The binder covered a surface of a DUF7910 domain-containing protein from an unclassified Candidatus Tectomicrobia bacterium, formed by a loop, the short helix following it and neighboring strands. All structures and effects described here came from computation, not from experiment.

Target sequence: MKTKLRLLGLFMGLLLGASALTPAPVSGALPAGFKGHIGKFFSADFGSGTTVNWGQVWANKTFPGSWEQFQIIPLGACTFAFRSTYNGKYVSADRNKGGLIIADRNSIGPWERFQFQNAGGGYYGLKNSNGMWVSVQPNGMVIANRSAVGPWEKIALFEIARIPCPPAPFCPTPMPAPPC

Starting binder, a 65-residue miniprotein: QRLTAKEALVDFYNRHRDRLSASDSEELLRIYLALRRDPNDPAARRAFRRFRRRFYRRHPDAAGQ

Predicted starting complex, target first:
Amino acid sequence: MKTKLRLLGLFMGLLLGASALTPAPVSGALPAGFKGHIGKFFSADFGSGTTVNWGQVWANKTFPGSWEQFQIIPLGACTFAFRSTYNGKYVSADRNKGGLIIADRNSIGPWERFQFQNAGGGYYGLKNSNGMWVSVQPNGMVIANRSAVGPWEKIALFEIARIPCPPAPFCPTPMPAPPC
Amino acid sequence: QRLTAKEALVDFYNRHRDRLSASDSEELLRIYLALRRDPNDPAARRAFRRFRRRFYRRHPDAAGQ
């Protein structure tokens, strides 16, 4: 099921049958912020006229507004997509731009698939489908271009909603169901 | 349909993000975290009301938004 999931871009796939994009939330996906190791939130810049790439992600904000909130969508096999709560765009590691992180896609292809890996201290490495780690550069640019997890690749999750039984989205450590 | 206090704070941030300094945003985050812990925290609710009053004094063109 994808269910629906939808959000979608147009699918060529026959099985879904969807004829229109809808921004409905994916079941079980909770919004979260991403913080670089210096404590700034990832922000998809949807402002007019100020960035080279509309929806380019920078680690430069101190409050998780709508441009800093993403739904974490489990795709199976320890893989996740991230969907902007502002406009439903999927976060992509754009391989035509060296792995630059941009929230501009309507559907989930290979560039929109990520894995978490525990990096200790409440941090995670975030790896794209090409095996590169997401990194926050000194100027705040976010890009999936590193072959290992160092300080710039350590990312913390910030829960937007508090829930009693948070999901366990991470691999390779399947978590037992939290006590509720 | 009425927003919760936490939802109202996020909506306020989204409407005014171009007028909020980094220091303003840090203060709003502290209030947000208090409201996430306890939505009815009277000190957090007062802090948000005081923040908004100071904000609209500095930005009278934004009043009523």

From the binder's first helix, Leu9, Val10 and Tyr13 lay against target Phe63, while Asn14 and Arg17 met the target's short helix. From its second, Glu26 touched target Thr62, Leu28 and Tyr32 joined the cluster around Phe63, and Tyr32, Leu33 and Arg36 lined the target stretch from Phe158 to Ile160. Each mutant was built on, and compared with, the best design so far.

Judged against the starting design, Arg36Leu conferred diminished predicted binding. The arginine had hydrogen-bonded to the backbone of target Glu159, which a leucine side chain cannot do. The mutant had no reliable pose, so losing polarity here was only a plausible explanation.

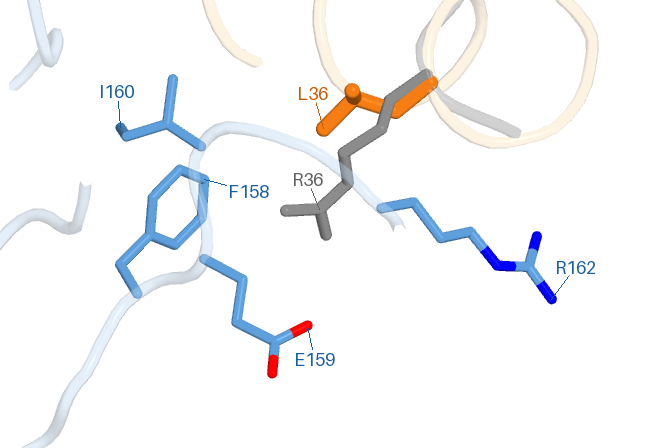
Arg36Leu overlaid on the earlier pose near target Phe158 and Glu159, with the old side chain gray, the new one orange and target residues blue. Here and below, any dashes link polar atoms that lie close in one sampled model; only those that persist from model to model count as bonds in the text.

Under Arg36Gln, computed binding was essentially unaffected. Glutamine only grazed target Glu159, so the arginine's hydrogen bond appeared dispensable when a polar residue took its place. The starting design was kept.

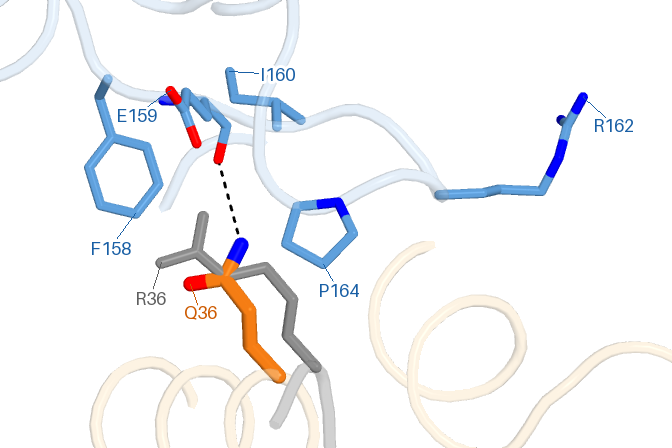
Arg36Gln beside target Phe158, Glu159 and Ile160.

With Leu29Ile + Arg36His, the binder was predicted to rank far below the starting design. Leu29 had lightly touched target Thr62, Phe63, Pro64 and Phe158. Isoleucine's branching may have fitted poorly there, but position 36 changed too, and no dependable pose emerged to separate the effects.

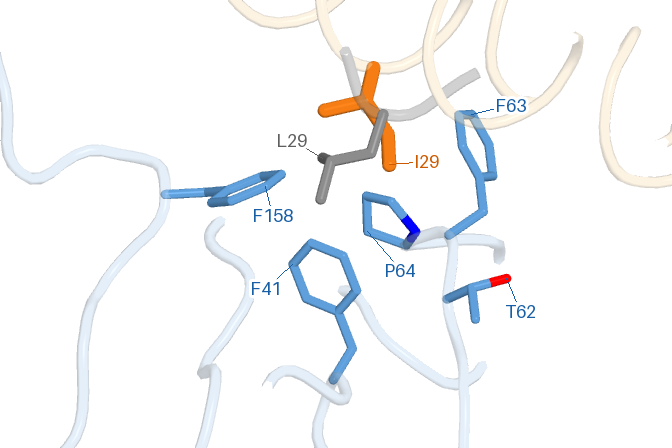
Leu29Ile among target Thr62, Phe63, Pro64 and Phe158.

With Tyr13Val installed, the binder was expected to be greatly inferior. The tyrosine had rested on target Phe63 and Gly65. The mutant could not be placed with confidence, but the much shorter valine probably covered less of that loop.

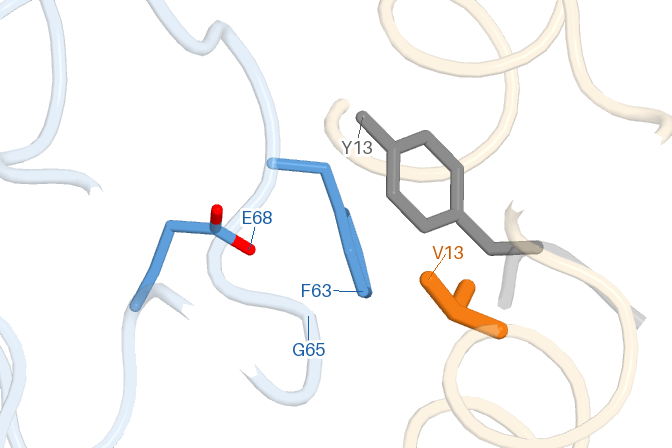
Tyr13Val near target Phe63, Gly65 and Glu68.

Relative to the starting design, Arg37Tyr sharply reduced predicted binding and left the pose uncertain. The arginine had only brushed target Arg162, so the contacts did not explain a loss this large.

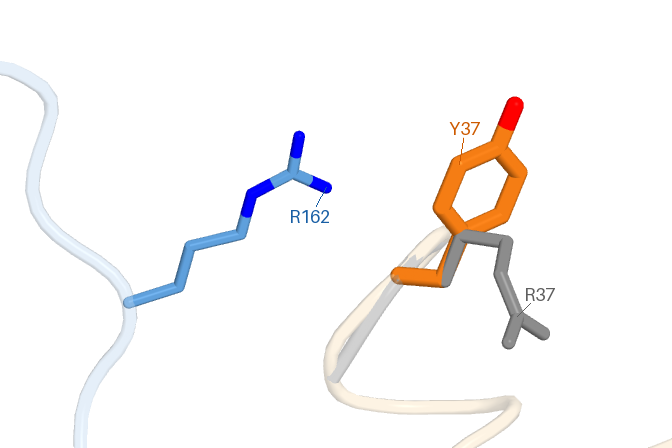
Arg37Tyr overlaid on the earlier pose beside target Arg162.

Under Tyr13Glu, modelled binding was far worse, with no trustworthy pose. Glutamate replaced the ring lying on target Phe63 and Gly65 with a charge. Together with the valine result, this suggested that the spot favored a broad aromatic surface.

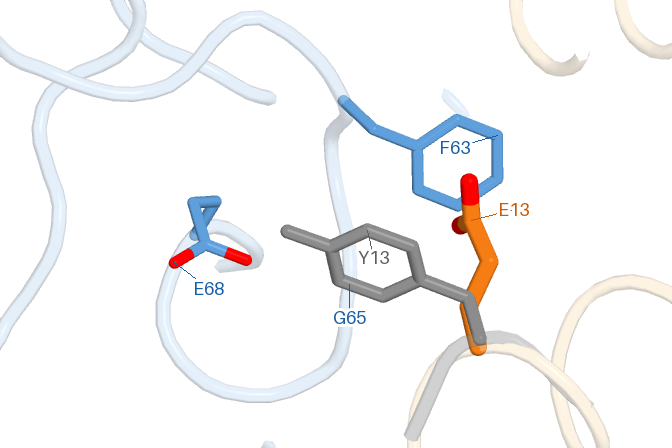
Tyr13Glu overlaid on the earlier pose near target Phe63, Gly65 and Glu68.

With Arg36Gln + Arg37Gln, the binder's predicted rank fell below the starting design's. Gln36 hydrogen-bonded to target Glu159, while Gln37 lost the faint contact with target Arg162. Because Arg36Gln alone had been neutral, the cost probably came from position 37 or from removing both positive charges together.

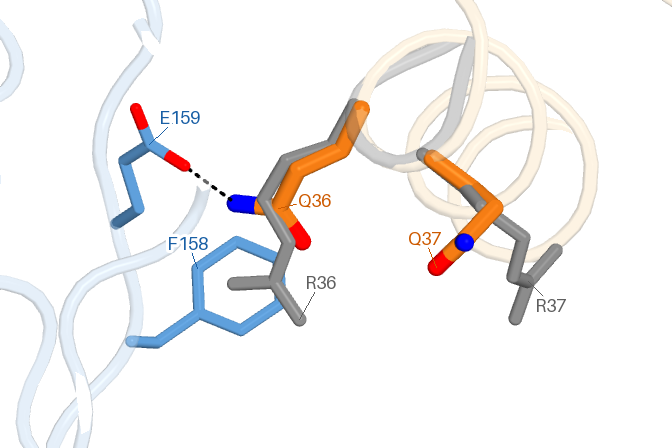
Arg36Gln + Arg37Gln near target Phe158 and Glu159, with the old binder overlaid on the new pose.

With Asn14Asp installed, the binder was predicted to be far superior, and it became the best design so far. Like asparagine, aspartate nestled against target Ser66 and hydrogen-bonded to its side chain and backbone. Elsewhere, binder Val10 gained packing on target Gly65, and binder Tyr32 on target Pro64. A carboxylate is a strong hydrogen-bond acceptor and suits the exposed backbone amides at the start of a helix, so it may have secured the same arrangement more firmly.

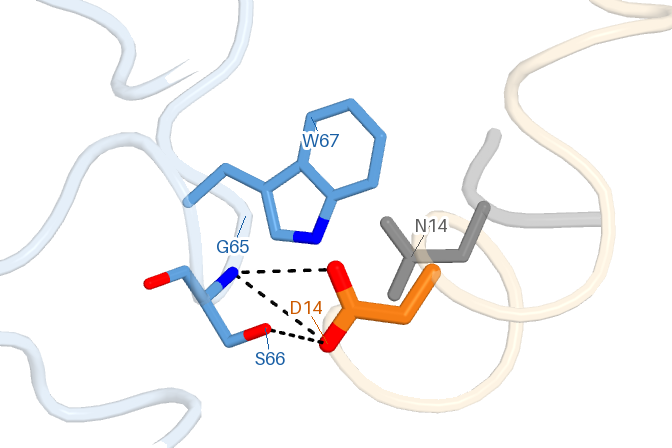
Asn14Asp beside target Gly65, Ser66 and Trp67.

Judged against this aspartate-bearing design, Asp14Leu conferred greatly diminished predicted binding, and no convincing pose was found. Leucine is close to aspartate in shape but cannot form its hydrogen bonds with target Ser66, which suggested that polar atoms mattered here.

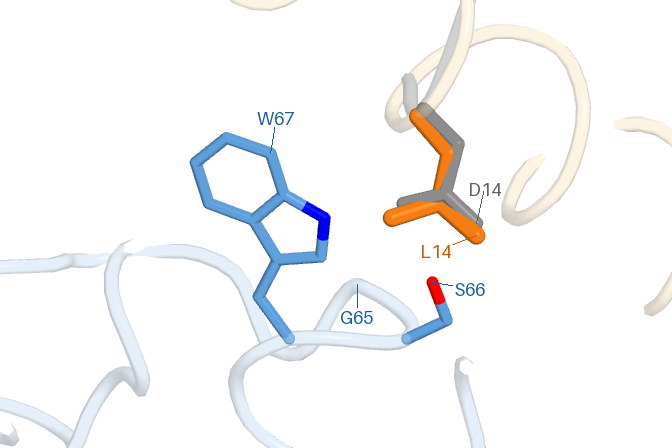
Asp14Leu overlaid on the earlier pose by target Gly65, Ser66 and Trp67.

Under Ser25Met, computed binding was much worse. The small serine had skimmed target Thr62 and Phe63. Methionine may have needed more room than that gap offered, although the mutant's placement was too uncertain to tell.

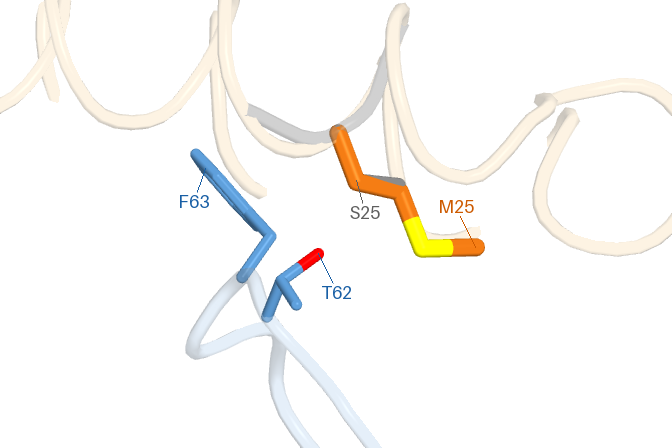
Ser25Met overlaid on the earlier pose beside target Thr62 and Phe63.

With Arg19Glu + Ala22Glu, the binder was predicted to rank above the best design so far, and both swaps were carried forward. Ala22 had scarcely reached target Thr62, whereas Glu22 hydrogen-bonded to it and formed a salt bridge with target Lys40. The pose shifted, and binder Ser25 settled against Thr62. Position 19 made no lasting contact before or after. The new bonds offered a reasonable explanation, but neither swap was tested alone.

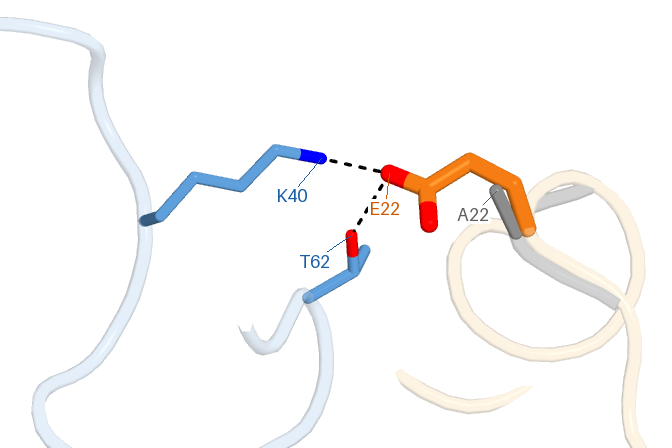
Ala22Glu with target Lys40 and Thr62, the old binder overlaid on the new pose.

With Asp14Ala + Glu26Phe installed, the binder was expected to be far inferior to that new best, and its pose was unresolved. Alanine removed the group that bonded to target Ser66, while phenylalanine put a bulky ring where glutamate had lain against target Thr62. Either could have been responsible.

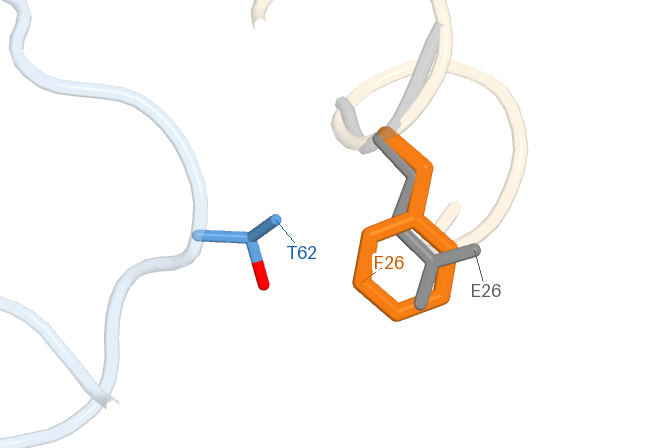
Glu26Phe overlaid on the earlier pose beside target Thr62.

Against the best design so far, Tyr13Val + Arg15Lys lowered predicted binding. Valine kept contact with target Phe63 but no longer reached Gly65, and a hydrogen bond from binder Lys6 to the backbone of target Ile160 disappeared. Neither residue at position 15 engaged the target steadily. The drop was consistent with the larger one seen for Tyr13Val alone in the starting design.

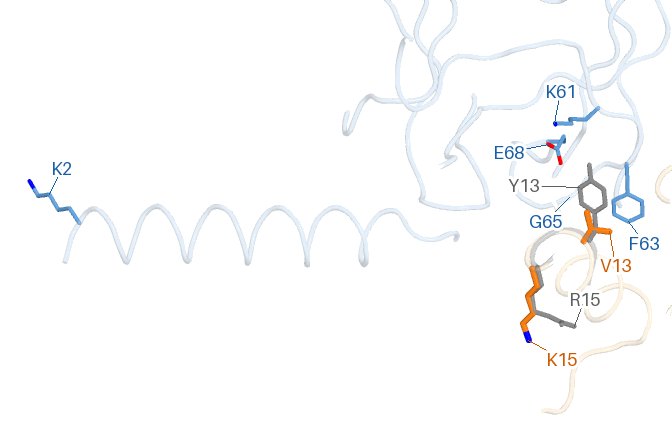
Tyr13Val + Arg15Lys near target Lys61, Phe63, Gly65 and Glu68.

Under Arg17Glu + Arg36Val, modelled binding was far worse. Arg17 had lain on target Trp67 and paired with Glu68, despite the like charge of nearby Lys61. Glu17 instead formed salt bridges with target Lys2 and Lys61, while Val36 packed on target Glu159 without the former hydrogen bond. The binder shifted and gained contacts with target Pro64, Ser66 and Gln69, but its Val10 left Phe63, and its Lys6 and Tyr32 lost their bonds to the Ile160 backbone. The new contacts apparently did not make up for the old.

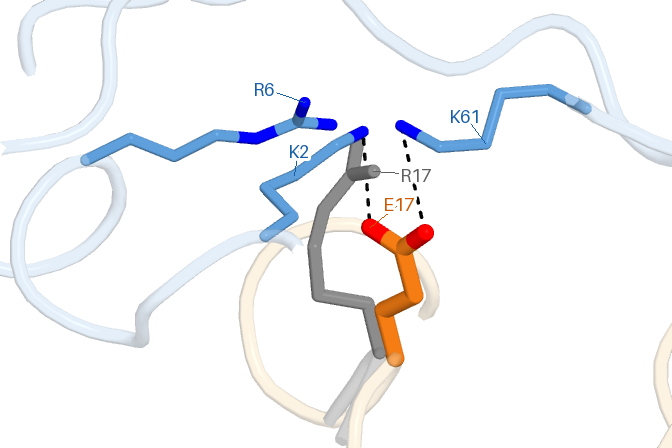
Arg17Glu near target Lys2, Arg6 and Lys61, with the old binder overlaid on the new pose.

With Ser25Met + Leu29Glu, the binder's predicted rank was far below the best design so far, and no credible pose emerged. Methionine, already costly alone, replaced a serine now fitted against target Thr62. Glutamate brought a charge toward the nonpolar target residues Phe63, Pro64 and Phe158, though its own effect could not be separated.

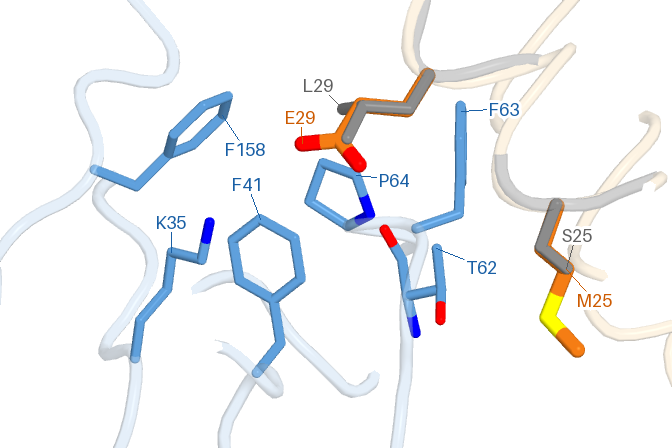
Ser25Met + Leu29Glu overlaid on the earlier pose near target Thr62, Phe63, Pro64 and Phe158.

With Gln1Leu + Tyr13Trp installed, the binder was predicted to be inferior. Position 1 had no stable target contact in either form. Tryptophan retained the contacts with target Phe63 and Gly65 and extended to Lys61 and Glu68. Binder Leu29 gained packing on target Pro64, but binder Asp14 now lay close to the like-charged Glu68. That repulsion may have outweighed the extra packing.

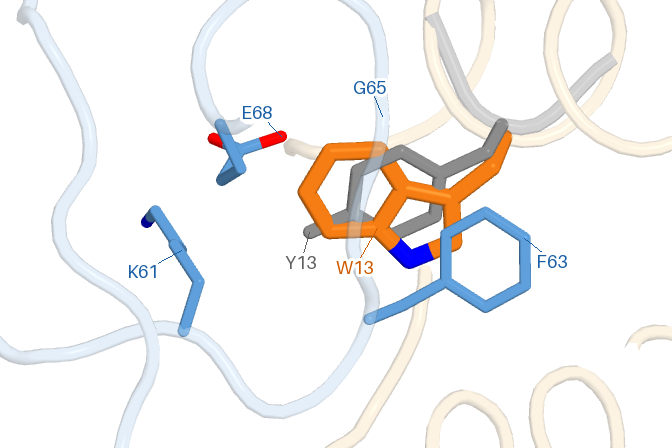
Tyr13Trp among target Lys61, Phe63, Gly65 and Glu68.

Judged against the best design so far, Glu22Ala + Leu33Ser conferred greatly diminished predicted binding. Alanine gave up the salt bridge to target Lys40 and the hydrogen bond to Thr62, and serine lost leucine's contact with target Phe158. Binder Ser25 and Tyr32 also stopped packing on Thr62 and Pro64, respectively. Contacts were lost at both ends of the second helix, so neither swap could take the blame alone.

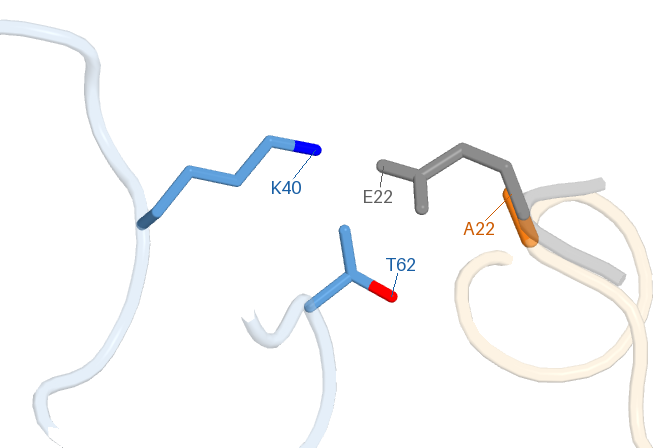
Glu22Ala beside target Lys40 and Thr62.

The best design overall carried Asn14Asp + Arg19Glu + Ala22Glu. It had a confidently modelled interface and was predicted to bind far better than the starting design.

Final binder: QRLTAKEALVDFYDRHRDELSESDSEELLRIYLALRRDPNDPAARRAFRRFRRRFYRRHPDAAGQ

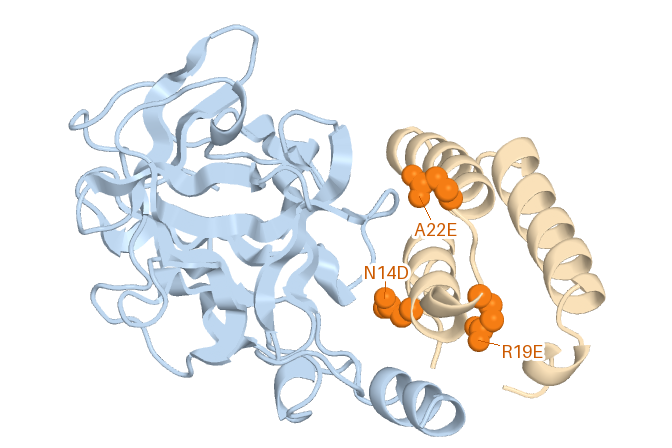
The final complex, with the target pale blue, the binder pale orange and side chains differing from the start shown as orange spheres.

The predictions favored a binder that surrounded target Phe63 with nonpolar and aromatic side chains, supplied by Leu9, Val10, Tyr13, Leu28 and Tyr32, with Tyr32 and Leu33 also covering target Phe158. Around that core, they favored aspartate at position 14 to accept hydrogen bonds from target Ser66, and a small residue at 25 beside target Thr62. The best model also paired binder Glu22 with target Lys40 and binder Arg17 with target Glu68, and bonded binder Lys6 and Tyr32 to the Ile160 backbone, though none of these contacts was tested in isolation. Position 36 accepted polar arginine or glutamine, while position 37 did best as arginine for unclear reasons.

The predictions argued against replacing Tyr13 with a small or charged residue, and probably with a larger ring too. They also disfavored nonpolar residues at 14 and 36, and bulk at 25. Extra packing or new salt bridges brought no predicted gain when they came with a nearby like charge or a loss of established contacts.